The starting design is an antibody Fv set against a Micrococcaceae protein containing an integration host factor-like helix-two turn-helix domain.

Target sequence: MALKELTSEEREAARSKALQARTARADLKESFRAGKTTLQSVFETADVDDAIGRMRTVDLLQTLQGVGEVRAAKIMETCGISPNRRLRGLGRRQREALIAYIGR

Starting design: VH: EVQLVQSGAEVKKPGESLKISCKGSGYSTTDYNVAWVRQMPGKGLEWMGMINMGNSDTRYSPSFQGQVTISADKSITTAYLQWSSLKASDTAMYYCARTTPLDKYHLFYWGQGTLVTVSS VL: DIVMTQTPLSSPVTLGQPASISCRSSQSLLDDKGYNQLSWLQQRPGQPPRLLIYKGINRVSGVPDRFSGSGAGTDFTLKISRVEAEDVGVYYCMQGLQDPWTFGGGTKVEIK

Predicted complex (target, then binder):
């Protein structure tokens, strides 16, 4: 039995999905750095949007001025968030702590 | 979790006014849009218009411009759809639906619908 | 107005078999950031619509992976890899690129 090949349409969908995810994360980082969006808005969107929801928390925090890898790790530790946790994986208390700590 | 809860079913006569509501779960941010979507009996979906809950910017489908009023009370996270004078042809299911703050091009959450029946 | 044309109008399918629904728009749905602003919605009998796919290809969190979206520009497809009884309903495409937002005419999926 011959293996079923992906259609041209299926291959293009996979490439488009990867590109869209990278673009969505870049757009969010730019908006968050610029102060054009809030953590509450990010968390709401993360609950339904996989590109945003699978984004690492540490990556979002590092978009803030003066927040590098070390400082982002310390913020996450203070809020009870493990180093590799993705945005959708944050529980209510962790989200509230992070919002309170960041203030935006 | 985000939920949209609509006001109950209505039975009305032609010429009567009506205001139906769509109440969202509370968030402090209101920068998202609420759309109203009509579904006539046995028919498909029609976008009537949208309101931004943060700044009240309101947009209408040309088919509904002047026929209904879309408004909001952001203090209670509620959007409204309003007729000044109902017609029998307004008999339909009316859904509210909303975007997210970061994606204003898709309706991620939908209310349960409000059935409006207008008959003599 | 952007016209959204769905085919087929009805798709009777044997349980466990695939279903494929086409949506064609009269204008490209690609925005200036490279997103195709196309939704796929499911409406089960007696229920409100539910968003399955956004931006043409992305599943909403919690939507089963048997649903997949593909396509770009003016030509989009929703596939259900193995239809289950709970998949019965009407499926709509919708564009959110420009006002007025417009829907396809719907495709009824039913079990034969």

Nothing here is measured: the structures and all effects on binding are computed predictions. Binder residues are marked HC (heavy chain) or LC (light chain) and numbered sequentially along each chain, while unmarked residues belong to the target.

CDR-H3 lies along the target helix running through S41, E44, T45 and V48. HC R98 forms a salt bridge with E44, and HC D103 sits near the similarly charged D49. The light chain reaches the helical stretch from S16 to D27, as well as V48, D49 and D50.

What is the verdict on HC T29V for binding the target? Neutral; predicted binding is about flat. In CDR-H1, threonine only grazes Q40 and S41. Valine replaces its hydroxyl with a methyl group and settles against Q40, but that contact makes little difference, and the starting design remains the current lead.

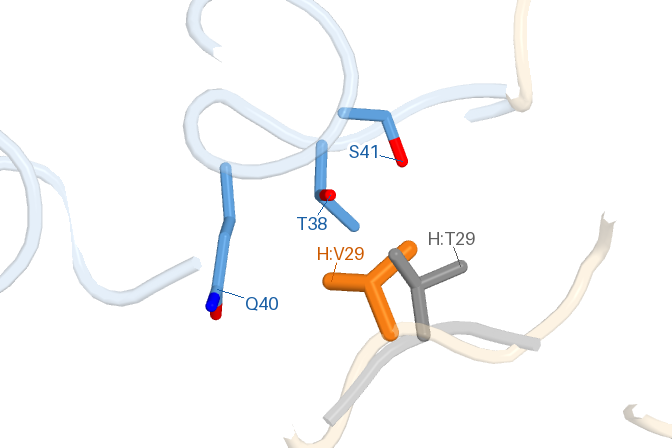
HC T29V is shown near T38, Q40 and S41, with the old side chain gray, the new one orange and target residues blue. In every panel, a dashed line is a polar contact in that particular model; the text follows the consensus of the predictions, so the two can differ.

A quick check on HC T100V: gain, loss or wash? A large predicted gain. This CDR-H3 threonine rests against T45, whereas valine touches both T45 and V48. The two side chains are similar in shape, so the benefit plausibly comes from presenting a wholly nonpolar surface to V48. This variant becomes the current lead.

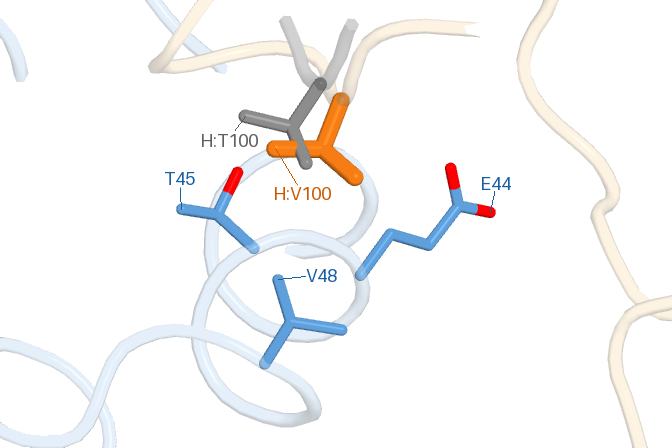
HC T100V is shown beside E44, T45 and V48.

Does HC L102I with LC Y35F reduce the binder's affinity? Yes, predicted affinity falls. In CDR-H3, isoleucine keeps leucine's contacts with V42 and T45 and adds L28. In CDR-L1, phenylalanine stays against Q20 and T23 and touches A24, but lacks the hydroxyl that hydrogen-bonds to the A24 backbone. That lost bond is a possible cause, though this variant cannot separate the two substitutions. Neither is kept.

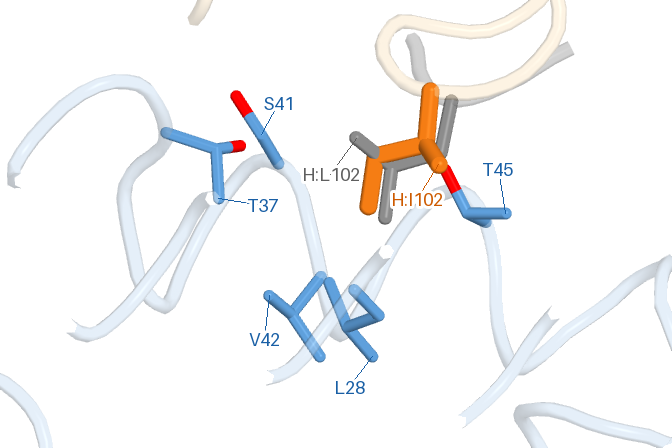
HC L102I is shown among L28, T37, V42 and T45.

How would you judge HC T29V, HC L102Y and LC I57L together? Strongly unfavourable; modelled binding drops sharply. Tyrosine reaches beyond leucine's V42 and T45 to L28, S31, T37 and S41, hydrogen-bonding to T37, but the backbone bond to T45 disappears. HC V29 lacks threonine's contacts with E44, and HC Y27 and HC P101 also leave that residue. In CDR-L2, LC L57 keeps K17 but loses S16 and Q20. The losses are widespread, and the current lead stands.

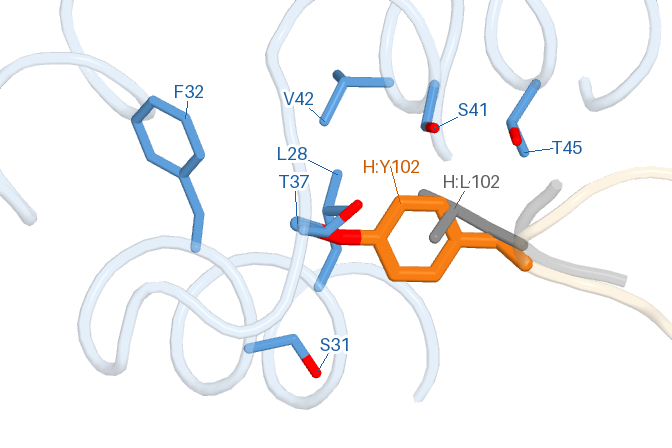
HC L102Y is shown with L28, S31, T37, S41, V42 and T45.

Is HC L102Y alone a gain, a loss or a wash? A large predicted loss. Tyrosine retains leucine's contacts, including the backbone bond to T45, while adding L28, S31 and a hydrogen bond to T37. These contacts do not explain the drop. The larger ring may be hard to accommodate in this version of the loop, and leucine stays.

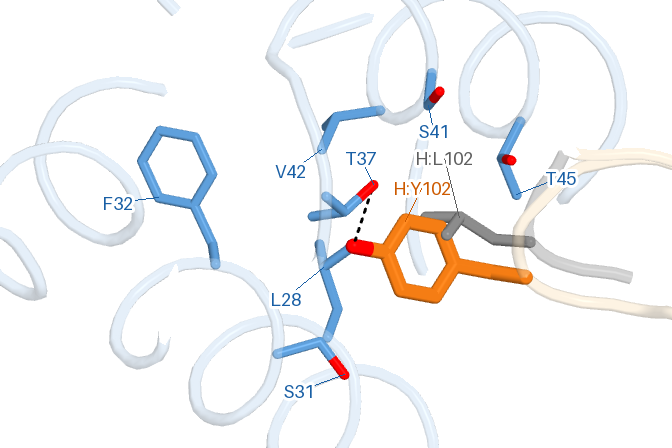
HC L102Y is shown amid L28, S31, F32, T37 and T45.

Does HC P101A with HC D103Y lower affinity for the target? No, predicted affinity stays about as it is. Both sit in CDR-H3. Alanine, which has the backbone NH that proline lacks, trades packing against E44 for a backbone hydrogen bond to it. Tyrosine removes the negative charge near D49, hydrogen-bonds to that residue and lies against it and T45. Perhaps offsetting this, HC V100 shifts from T45 and V48 to E44, and HC L102 loses V42. The pair is set aside.

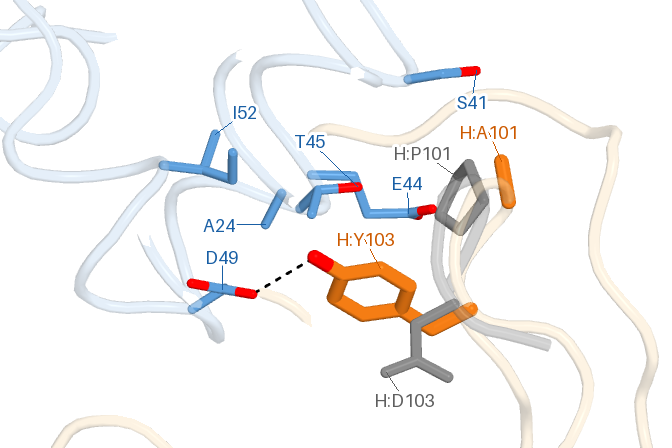
HC P101A and HC D103Y are shown with S41, E44, T45 and D49.

What verdict does HC D103Y earn by itself? Neutral; computed binding hardly moves. Tyrosine again replaces a likely repulsion from D49 with a hydrogen bond and packing. However, HC V100 loses T45, HC L102 loses V42, and LC K33 loses a salt bridge with D27. The local benefit may be cancelled by these shifts, and the current lead is unchanged.

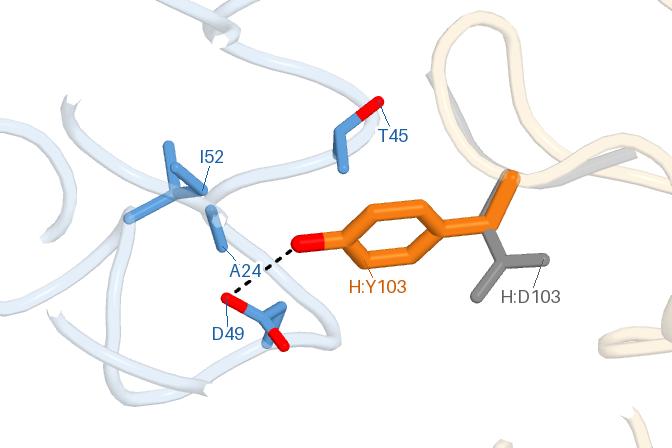
HC D103Y is shown near A24, T45, D49 and I52.

Gain, loss or wash for LC I57L? A predicted wash. Isoleucine lies against S16, K17 and Q20. Leucine, branched one carbon farther out, keeps S16 and K17 but gives up Q20, which suggests that this contact matters little here. Isoleucine is retained.

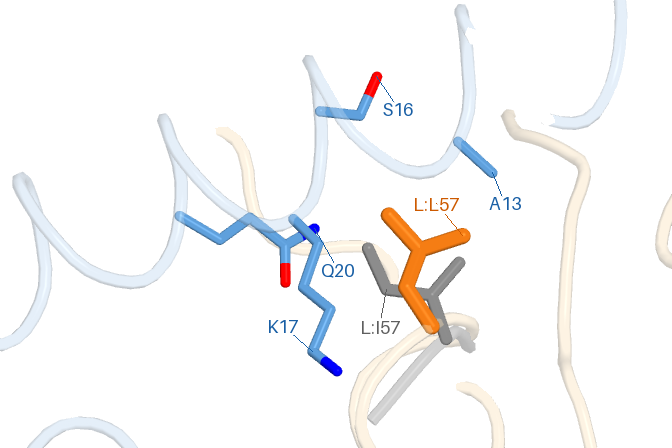
LC I57L is shown beside A13, S16, K17 and Q20.

Do HC V100T, HC L102Y and HC D103Y together reduce affinity? No, they raise predicted affinity. The restored threonine touches E44 instead of T45 and V48. HC Y102 keeps T45, leaves V42 and now rests against L28, hydrogen-bonding to its backbone. HC Y103 again bonds to D49 and covers it and T45. Elsewhere, HC Y27 gains a hydrogen bond to D47, while contacts including the LC K33 salt bridge lapse.

Neither tyrosine helps alone, so the substitutions appear to depend on one another, perhaps because the altered neighbours let HC Y102 sit differently. All three pass into the current lead.

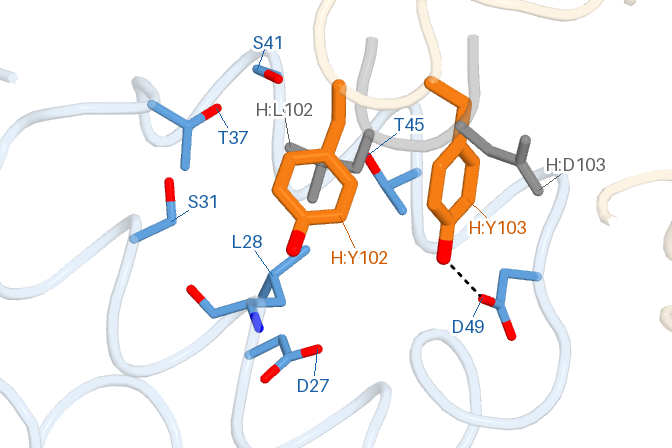
HC L102Y and HC D103Y are shown with D27, L28, T37, T45 and D49.

What is the verdict on HC T29H, HC R98N and HC Y102S? Strongly unfavourable; predicted binding falls far below that of the current lead. Histidine loses Q40, and neutral asparagine cannot replace arginine's salt bridge with E44; neither finds a lasting contact. Serine hydrogen-bonds to T45 but no longer reaches L28. HC T100 and HC P101 also part from E44. The weakened holds on E44 and L28 are both plausible causes, and none of the substitutions is kept.

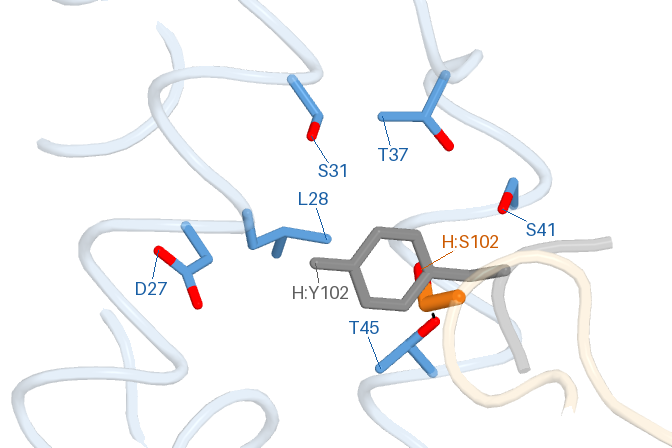
HC Y102S is shown near L28, S31, T37 and T45.

A quick check on HC Y103L: gain, loss or wash? A predicted loss. Leucine still touches T45 but gives up both the packing and the hydrogen bond with D49, and HC Y27 loses its bond to D47. Since both side chains are uncharged, tyrosine seems to offer more than relief from repulsion. It stays in place.

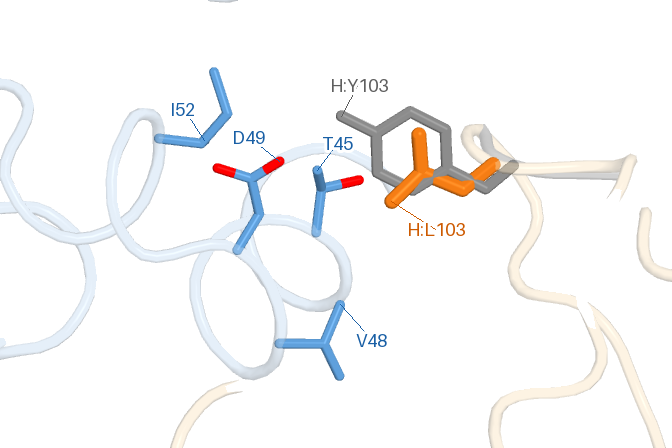
HC Y103L is shown beside T45, V48, D49 and I52.

Does HC G26R with HC P101A weaken binding? No, modelled binding is essentially unchanged. The CDR-H1 glycine only brushes R92, and arginine finds no stable partner. Alanine exchanges proline's packing against S41 and E44 for a backbone bond to E44. HC T100 and HC Y109 pick up V48, while HC Y27 loses E44 and D47. The exchanges seem to balance, and the current lead stands.

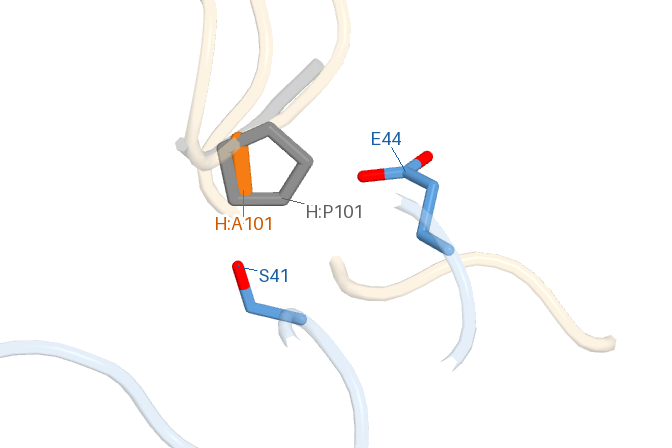
HC P101A is shown next to S41 and E44.

How would you rate HC S28N, HC Y102N and LC I57T together? Neutral; predicted binding is about level. HC N28, like the serine it replaces, only skims Q40. HC N102 loses the bond to the L28 backbone but still touches L28, and hydrogen-bonds to T37, T45 and the S41 backbone. LC T57 turns packing against Q20 into a hydrogen bond, and HC T29 gains one to E44. These polar contacts may compensate for the missing ring, but the variant is not carried forward.

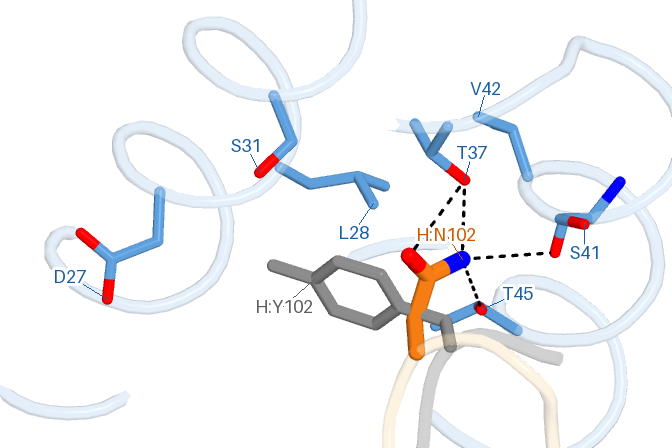
HC Y102N is shown among L28, T37, S41 and T45.

Is LC Y35F on its own a gain, a loss or a wash? A computed loss. In the current lead, this tyrosine hydrogen-bonds to D27. Phenylalanine cannot, and lies against Q20 and T23 instead. D27 finds other partners in HC Y102 and LC K33, apparently without making up the difference. The result points to a useful role for the hydroxyl, and tyrosine stays.

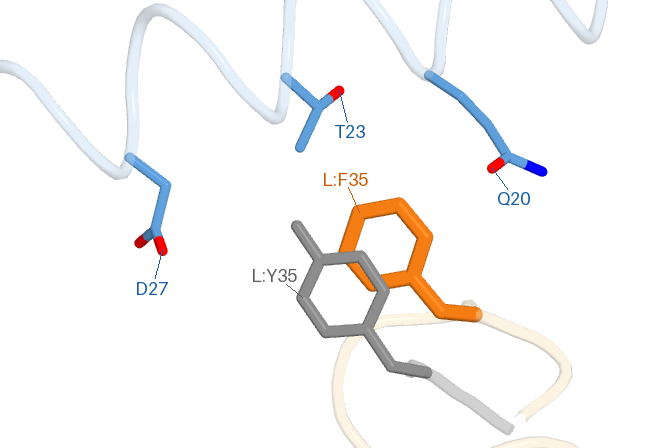
LC Y35F is shown with Q20, T23 and D27.

Do HC F108H, HC Y109F and LC R59E reduce affinity for the target? Yes, predicted affinity declines. In CDR-L2, glutamate turns a like-charge pairing with K17 into a salt bridge. In CDR-H3, histidine keeps the contact with V48, and HC F109 meets V48 more fully than tyrosine does. However, HC Y27 loses D47, HC T29 loses Q40 and HC T100 loses E44. Those losses, or the more polar histidine against V48, may outweigh the new attraction. The set is dropped.

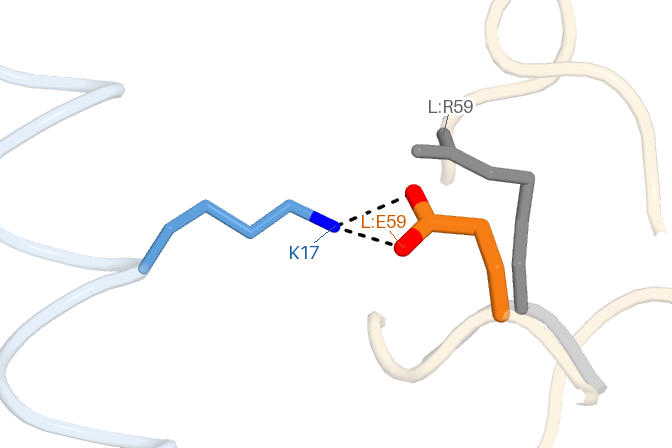
LC R59E is shown beside K17.

What verdict would you give HC T29V with HC P101A? Favourable; predicted binding goes up. Valine extends threonine's contact with Q40 to S41 and E44, the residues against which proline no longer packs, while alanine makes its backbone bond to E44. HC T100 gains V48, although HC Y27 loses E44 and D47. Each substitution appears in earlier neutral variants, so they may complement one another, though valine is untested alone in this background. Both are kept.

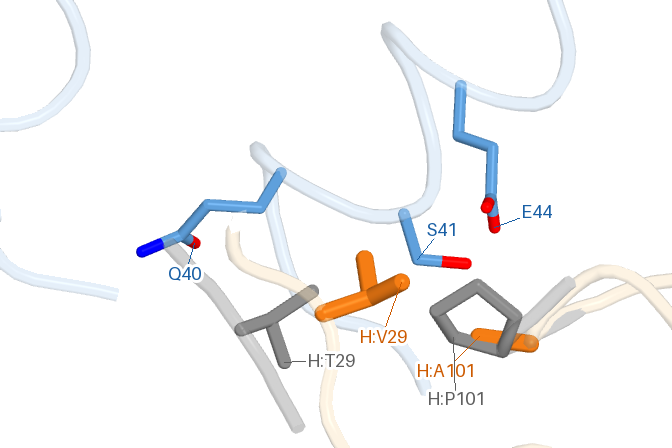
HC T29V and HC P101A are shown with Q40, S41 and E44.

That variant is the best overall, carrying HC T29V, HC P101A, HC L102Y and HC D103Y with an unchanged light chain. It is predicted to bind far better than the starting design, and its interface is modelled with confidence.

Final design: VH: EVQLVQSGAEVKKPGESLKISCKGSGYSVTDYNVAWVRQMPGKGLEWMGMINMGNSDTRYSPSFQGQVTISADKSITTAYLQWSSLKASDTAMYYCARTTAYYKYHLFYWGQGTLVTVSS VL: DIVMTQTPLSSPVTLGQPASISCRSSQSLLDDKGYNQLSWLQQRPGQPPRLLIYKGINRVSGVPDRFSGSGAGTDFTLKISRVEAEDVGVYYCMQGLQDPWTFGGGTKVEIK

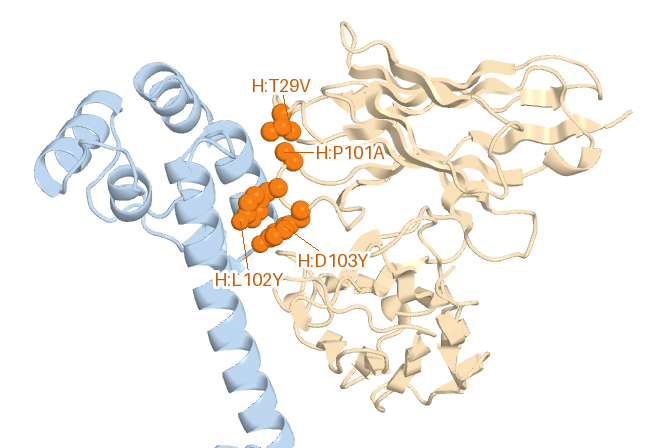
The whole final complex is shown with the target pale blue, the binder pale orange and the side chains that differ from the start as orange spheres.

What does this target want from a binder? The predictions favour a CDR-H3 that follows the surface from E44 to D49, pairing with its acidic residues and covering its nonpolar ones. Around E44, that means a positive charge at HC R98, a backbone hydrogen bond from the small HC A101 and compact nonpolar packing from HC V29 in CDR-H1. HC T100 and the aromatic HC F108 cover V48. HC V100 is strongly favoured in the original loop, but the best design combines threonine with HC Y102, which reaches L28, and HC Y103, which bonds to D49. On the light chain, hydroxyl-bearing residues make the polar contacts: LC Y35 with D27, LC Y54 with D49, and LC S61 with D50 and R88, though the last two are never varied.

The predictions argue against replacing LC Y35 or HC Y103 with side chains that cannot hydrogen-bond, against giving up the E44 salt bridge and the L28 contact together, and against introducing HC L102Y without its accompanying substitutions. Extra contacts alone do not ensure better predicted binding, so neighbouring positions are best chosen together.